User: The target is a bacterial phage-related protein: MDAVPLNPERLRKLVWLVDSLDRLTGLPPAVRHKLGFALYQAQIGQKHESAKMLHGFAETVWQVRADDPGGTYRAVYVAQLGEAVYVLHVFQKKATSGIATPQRELDLIRQRLQLARKLAGN
The starting binder is an antibody Fv: VH: QVQLQQSDAELVKPGASVKISCKASGYTFTLYSMHWVKQKPEQGLEWIGYIRPSEDTTKYNEKFKGKATLTADKSSSTAYMQLNSLTSEDSAVYFCKMGAIYYWGQGTTLTVSS VL: DIVMTQSQKFMSTSLGNRVSVTCKASQNIINLVAWFQQKPGQSPKTLIYSAITRFSGVPDRFTGSGSGTDFTLTINNVQSEDLAEYFCQQNYQLPLTFGGGTKLEIK

Backbone model:
């Protein structure tokens, strides 16, 4: 009796905007694993425990952070825009800027959210 | 249409250097890394490295450090890979690739022969 | 380095059949795998990334599945133009690494 694979239509597609996948792949091992796993959880309809909402967007935009000795890293995504998880940005945050997302990174996220809307048909 | 147009096949002698080009069109060149991949005939694929043109940042597979040098010219949307101190082991088809997974160039065949 | 193993080097099938190409990673890579198709004399073309996401222009008869270490590319309703070699690639960790390939022959 052949095993039937799980229905892939229940997993949301993961769409990497711009250079976000390459940026994730270049991160330190533990950081890459945590951020990658959080994005996988978003694909299966779950929210990683450390995911937090970024305010100031019409859509629900999530951010997951991961720390290592070299810095703080974040992945930002939207999962409630069509049938995909759109990874908007992956970046390192300078330690001296506190926990808030710097304005430059927010501007990039805003621009890429517009691209995600177009790809989703909105 | 995204297109990655690579330079023509090269026939070179051992010890020489070669510079393979990859001209990008159909997307904003500075928004994606350019990757390079080696394929020997009837063999698998080996990742060489990438360059991020926006930051002029490179990463190399350790196997290719000292062998390959990756550069990019933002004004012409062209990535380059220079291969130095060529030996017969460097004979292969070399591909550029937009990002880790997206579009591939047509390949450049390098033959190193005495 | 992460080793990607495609245990089936060659596969043979008939038009219209369903075929599955498998790929195993030497460690958990979550879902960060891509599949490429390389037809004879051509460069590779991207079929699937992030395990299940079809690349632009790829027919829906190509599907991907799996997570963790075990991944599958499934080709439904195999067509004559599917004669190619199929490679998986992990994009979880540098250096990026490829499976050894699976050549699909169509009877």
How does it sit?

Expert: Numbering sequentially along each chain, the heavy-chain loops gather around target V18, L21, D22 and R23. The light chain spans the target's K13–W16 strand and its helix from R32 to Q43. Every structure and binding outcome here is a model's prediction, not a measurement.

User: Light-chain N91, in CDR-L3, rests against target L21. Does N91Q compromise recognition?

Expert: No, predicted recognition improves, making this the running best. Q91 keeps L21 and adds a backbone hydrogen bond with target T25, although heavy-chain contacts with V18 and L21 loosen. The longer amide may seat the loop better.

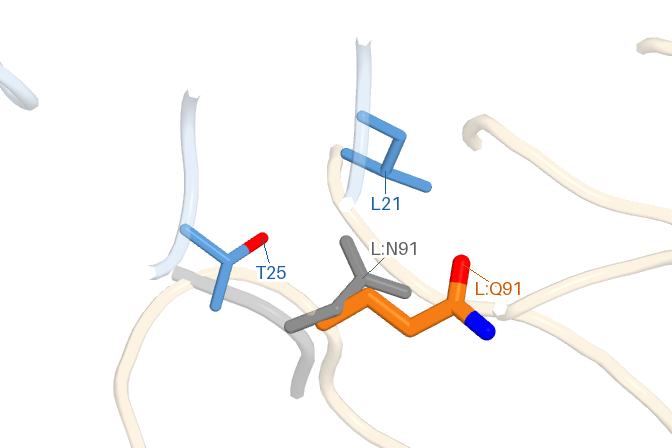
Light-chain N91Q beside target L21 and T25, with the old side chain gray, the new one orange and target residues blue. These views use one predicted model apiece and draw its polar contacts as dashes; the text goes by what most predictions agree on, which may be fewer bonds.

User: Heavy-chain A100, in CDR-H3, touches target L21 and hydrogen-bonds to D22 through its backbone. Rate A100D: helps, hurts, or neutral?

Expert: It hurts predicted binding badly and is dropped. No reliable pose emerges. A carboxylate between hydrophobic L21 and acidic D22 probably suits neither.

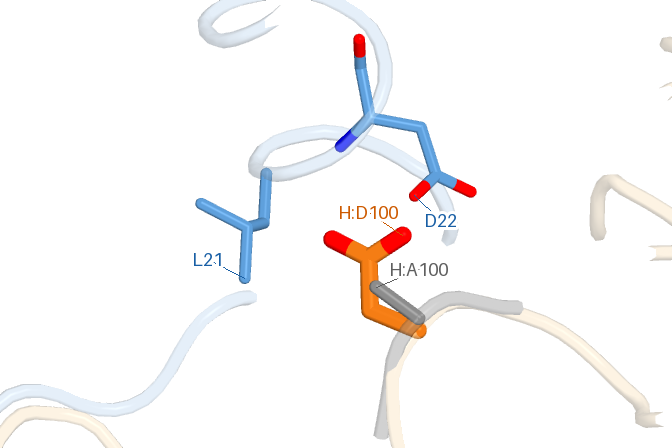
Heavy-chain A100D laid onto the earlier design's pose, with target L21 and D22.

User: Heavy-chain S33, in CDR-H1, hydrogen-bonds to target D22. How does S33N affect affinity?

Expert: Predicted affinity rises sharply, giving a new running best. N33 keeps the bond and also nestles against D22, so the larger amide may fit more snugly. That apparently outweighs losing the light-chain Q91 bond to T25 and some heavy-chain H35 contact with D22.

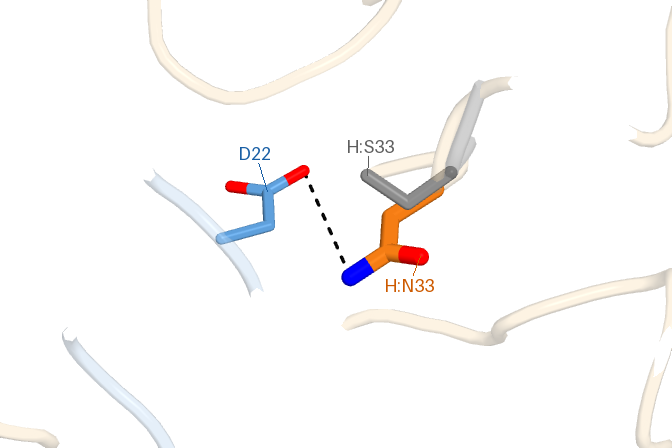
Heavy-chain S33N beside target D22.

User: Light-chain Y92, in CDR-L3, lies against target H33 and hydrogen-bonds to it, while its backbone bonds to R32. Does Y92F improve or worsen binding?

Expert: It worsens predicted binding, so Y92 stays. F92 touches both residues and keeps the backbone bond, but loses the bond to H33. The tyrosine hydroxyl likely matters.

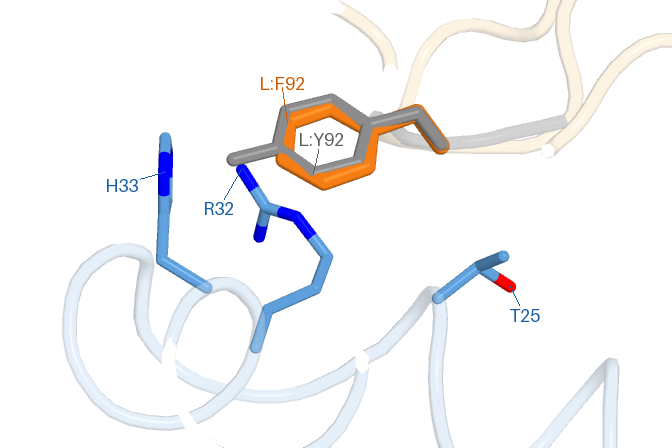
Light-chain Y92F near target T25, R32 and H33.

User: Heavy-chain Y32, in CDR-H1, contacts target V18, while I101, in CDR-H3, grazes W16 and L21. Predict the consequence of Y32W/I101P for engagement.

Expert: Probably much weaker engagement, so neither is kept. W32 reaches target L17 as well as V18, but P101 makes no lasting contact, and heavy-chain A100 loses its backbone bond to D22. Proline may distort the loop, though either substitution could be responsible.

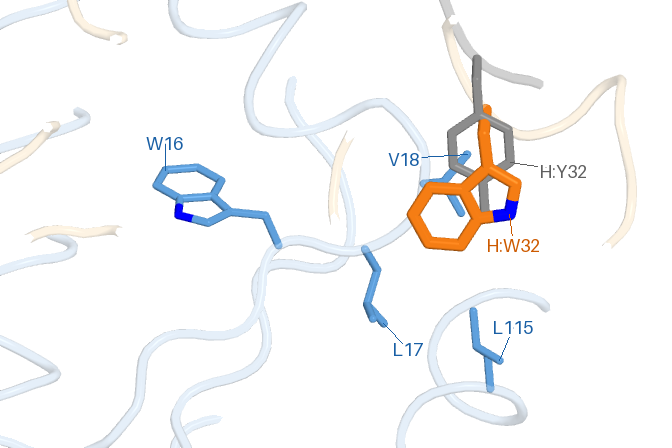
Heavy-chain Y32W with target W16, L17, V18 and L115.

User: Light-chain S50, in CDR-L2, touches target L14 and hydrogen-bonds to W16. Does S50E help or hurt?

Expert: It is predicted to hurt greatly and is discarded. The model cannot place this variant with confidence. A long, charged side chain probably fits poorly against these hydrophobic residues.

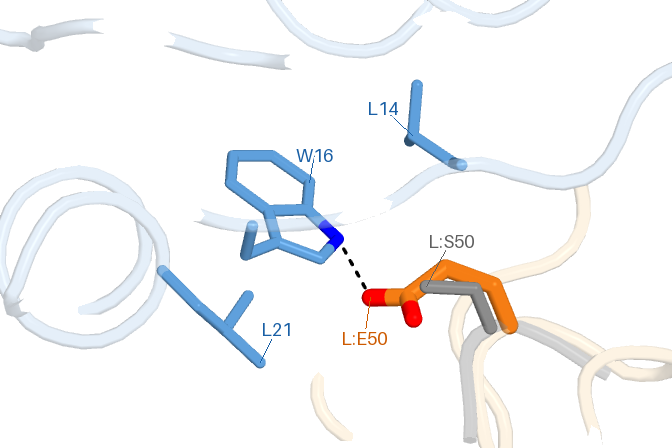
Light-chain S50E near target L14, W16 and L21.

User: Heavy-chain G99, in CDR-H3, just brushes target D22. Light-chain I30, in CDR-L1, sits against H33, G36, F37 and Y40. Does heavy-chain G99K with light-chain I30S compromise recognition?

Expert: Yes, predicted recognition suffers severely, and the running best stands. There is no dependable pose to inspect. Serine would give up hydrophobic cover on the helix, and lysine may not fit where glycine does, but this variant cannot separate those effects.

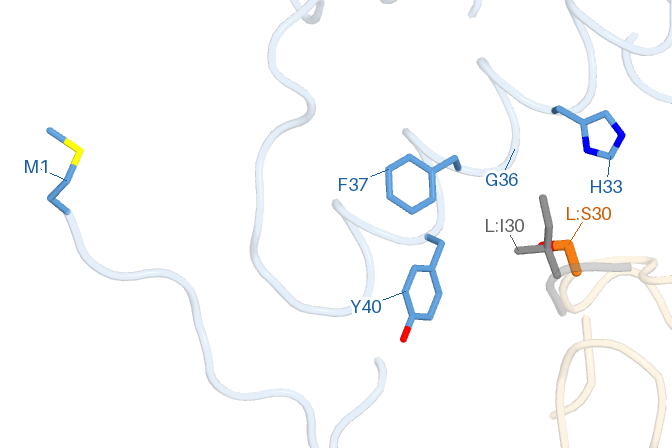
Light-chain I30S with target H33, G36, F37 and Y40.

User: Heavy-chain R52, in CDR-H2, presses against the similarly charged target R23. Light-chain I52, in CDR-L2, touches L11 and K13. How do you rate heavy-chain R52K with light-chain I52L?

Expert: The pair helps predicted binding and becomes the running best. K52 forms a salt bridge with target D19, though it remains near R23. L52 contacts target Q43, which also gains a bond to the light-chain S50 backbone. These gains may outweigh losing the heavy-chain E55 salt bridge to R23 and the A100 bond to D22.

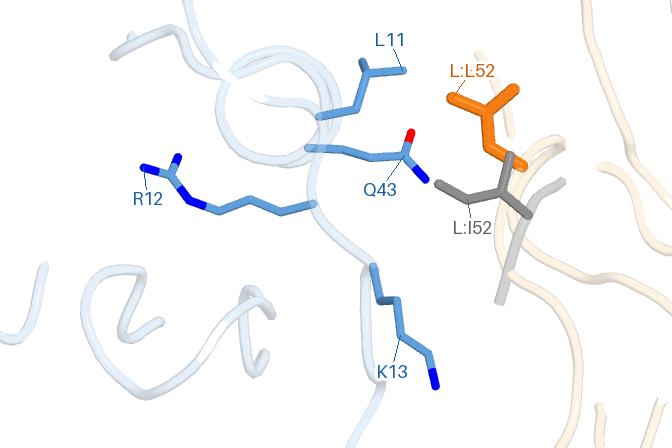
Light-chain I52L with target L11, R12, K13 and Q43.

User: In this running best, light-chain Y92 still hydrogen-bonds to target H33 and R32. What does Y92F do to affinity here?

Expert: Predicted affinity falls steeply, so tyrosine remains. The H33 bond disappears again, and light-chain S50, L52 and T53 all lose their hold on target Q43. The hydroxyl may help position the wider light-chain surface.

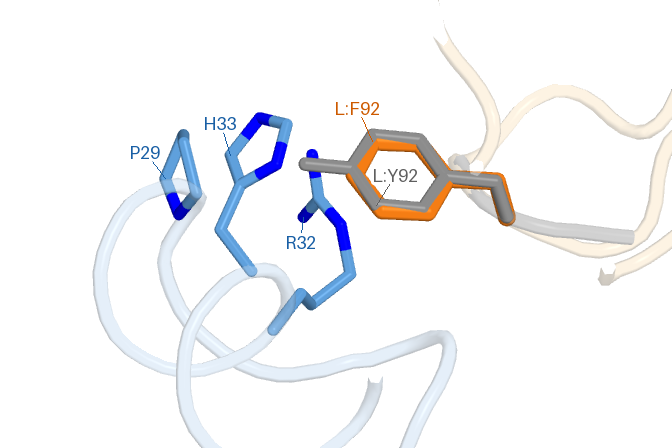
Light-chain Y92F beside target P29, R32 and H33.

User: Heavy-chain K52 pairs with target D19 and lies near R23. Does reverting it with K52R improve or worsen binding?

Expert: It worsens predicted binding considerably, so lysine stays. Arginine loses D19 and leans on R23 again. The heavy-chain E55 salt bridge returns, but light-chain contacts with Y40 and Q43 slip. Since light-chain L52 is unchanged, this isolates lysine's advantage, probably a better pairing with D19 and less crowding of R23.

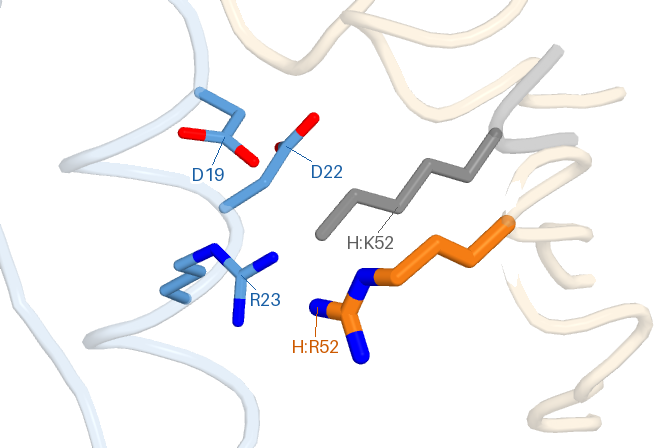
Heavy-chain K52R with target D19, D22 and R23.

User: Light-chain N28, in CDR-L1, skims target H33, and framework residue Y49 of the same chain lies against W16. What would N28Y/Y49H mean for engagement?

Expert: Probably far weaker engagement, and both are left behind. Y28 contacts H33 more fully, but H49 only grazes target L14 and W16. The light-chain Y92 bond to H33 and the heavy-chain K52 salt bridge also vanish. Reduced cover of W16 or crowding at H33 could each contribute.

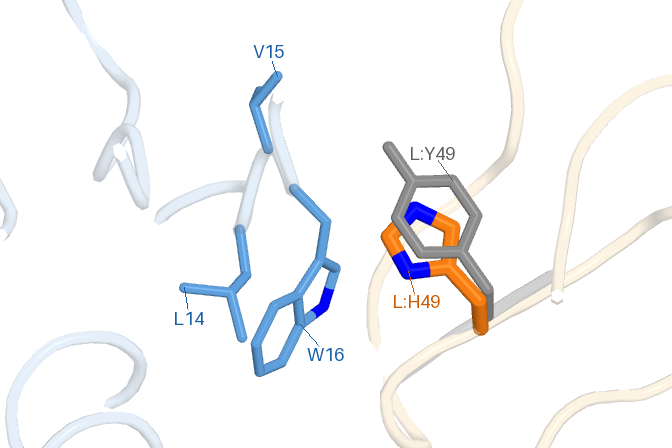
Light-chain Y49H beside target L14, V15 and W16.

User: Light-chain Y92 rests on target R32 and hydrogen-bonds to it and to H33. Does Y92D help or hurt?

Expert: It hurts heavily in the prediction and is not kept. No trustworthy pose results. Although aspartate might attract R32, it lacks the ring and probably the reach to bond with H33.

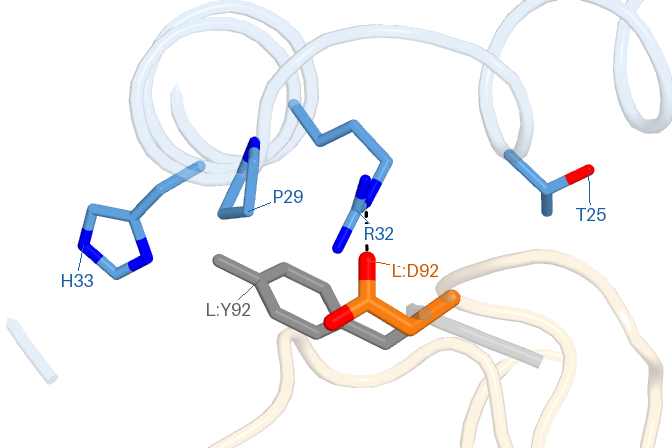
Light-chain Y92D near target T25, P29, R32 and H33.

User: Light-chain N28 has only a glancing contact with target H33. Does N28G compromise recognition?

Expert: Yes, predicted recognition declines, leaving the running best unchanged. G28 has no steady contact, and the heavy-chain K52 salt bridge and some light-chain contacts with Q43 are lost. The local contacts do not explain these distant changes, though glycine may loosen the loop.

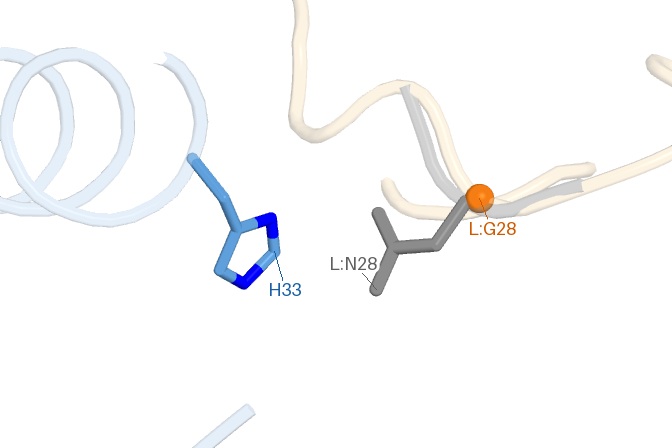
Light-chain N28G beside target H33.

User: Light-chain N28 skims target H33, and L96, in CDR-L3, lightly touches T25. Rate N28D/L96K.

Expert: It helps predicted binding and becomes the running best. D28 settles against H33, while K96 contacts T25 and forms a salt bridge with target D22. Heavy-chain N33 and light-chain Q93 lose some packing. Pairing a positive charge with D22 is a plausible benefit, but neither substitution is tested alone.

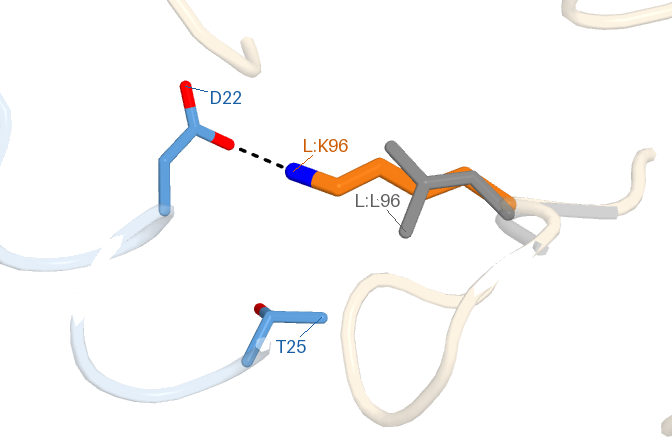
Light-chain L96K with target D22 and T25.

User: Which design is best overall?

Expert: The one carrying heavy-chain S33N/R52K and light-chain N28D/I52L/N91Q/L96K. It is predicted to bind far better than the start, with a confidently modelled interface.
Its sequence is: VH: QVQLQQSDAELVKPGASVKISCKASGYTFTLYNMHWVKQKPEQGLEWIGYIKPSEDTTKYNEKFKGKATLTADKSSSTAYMQLNSLTSEDSAVYFCKMGAIYYWGQGTTLTVSS VL: DIVMTQSQKFMSTSLGNRVSVTCKASQDIINLVAWFQQKPGQSPKTLIYSALTRFSGVPDRFTGSGSGTDFTLTINNVQSEDLAEYFCQQQYQLPKTFGGGTKLEIK

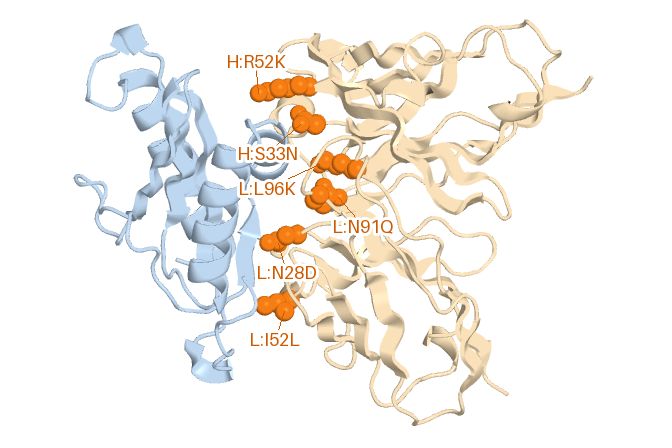
The whole final complex, with the target pale blue, the binder pale orange and side chains that differ from the start as orange spheres.

User: What does this target want from a binder?

Expert: The predictions favor hydrogen-bond donors and positive charge around its acidic residues. Heavy-chain N33 and H35 and light-chain K96 meet target D22, while heavy-chain position 52 does better with lysine, which reaches D19, than with arginine. Beside target L21, they favor small, uncharged heavy-chain A100, and glutamine over asparagine at light-chain 91.

Along the target's helix, they favor light-chain Y92 with both ring and hydroxyl at R32 and H33. The best design also keeps hydrophobic light-chain I30 against F37 and Y40, and aromatic Y49 and small, polar S50 against W16, although I30 and Y49 are changed only in pairs.

They argue against acidic substitutions at heavy-chain 100 and light-chain 50 and 92, and against glycine at light-chain 28. Heavy-chain G99K and I101P also warrant caution, though each appears only alongside another substitution.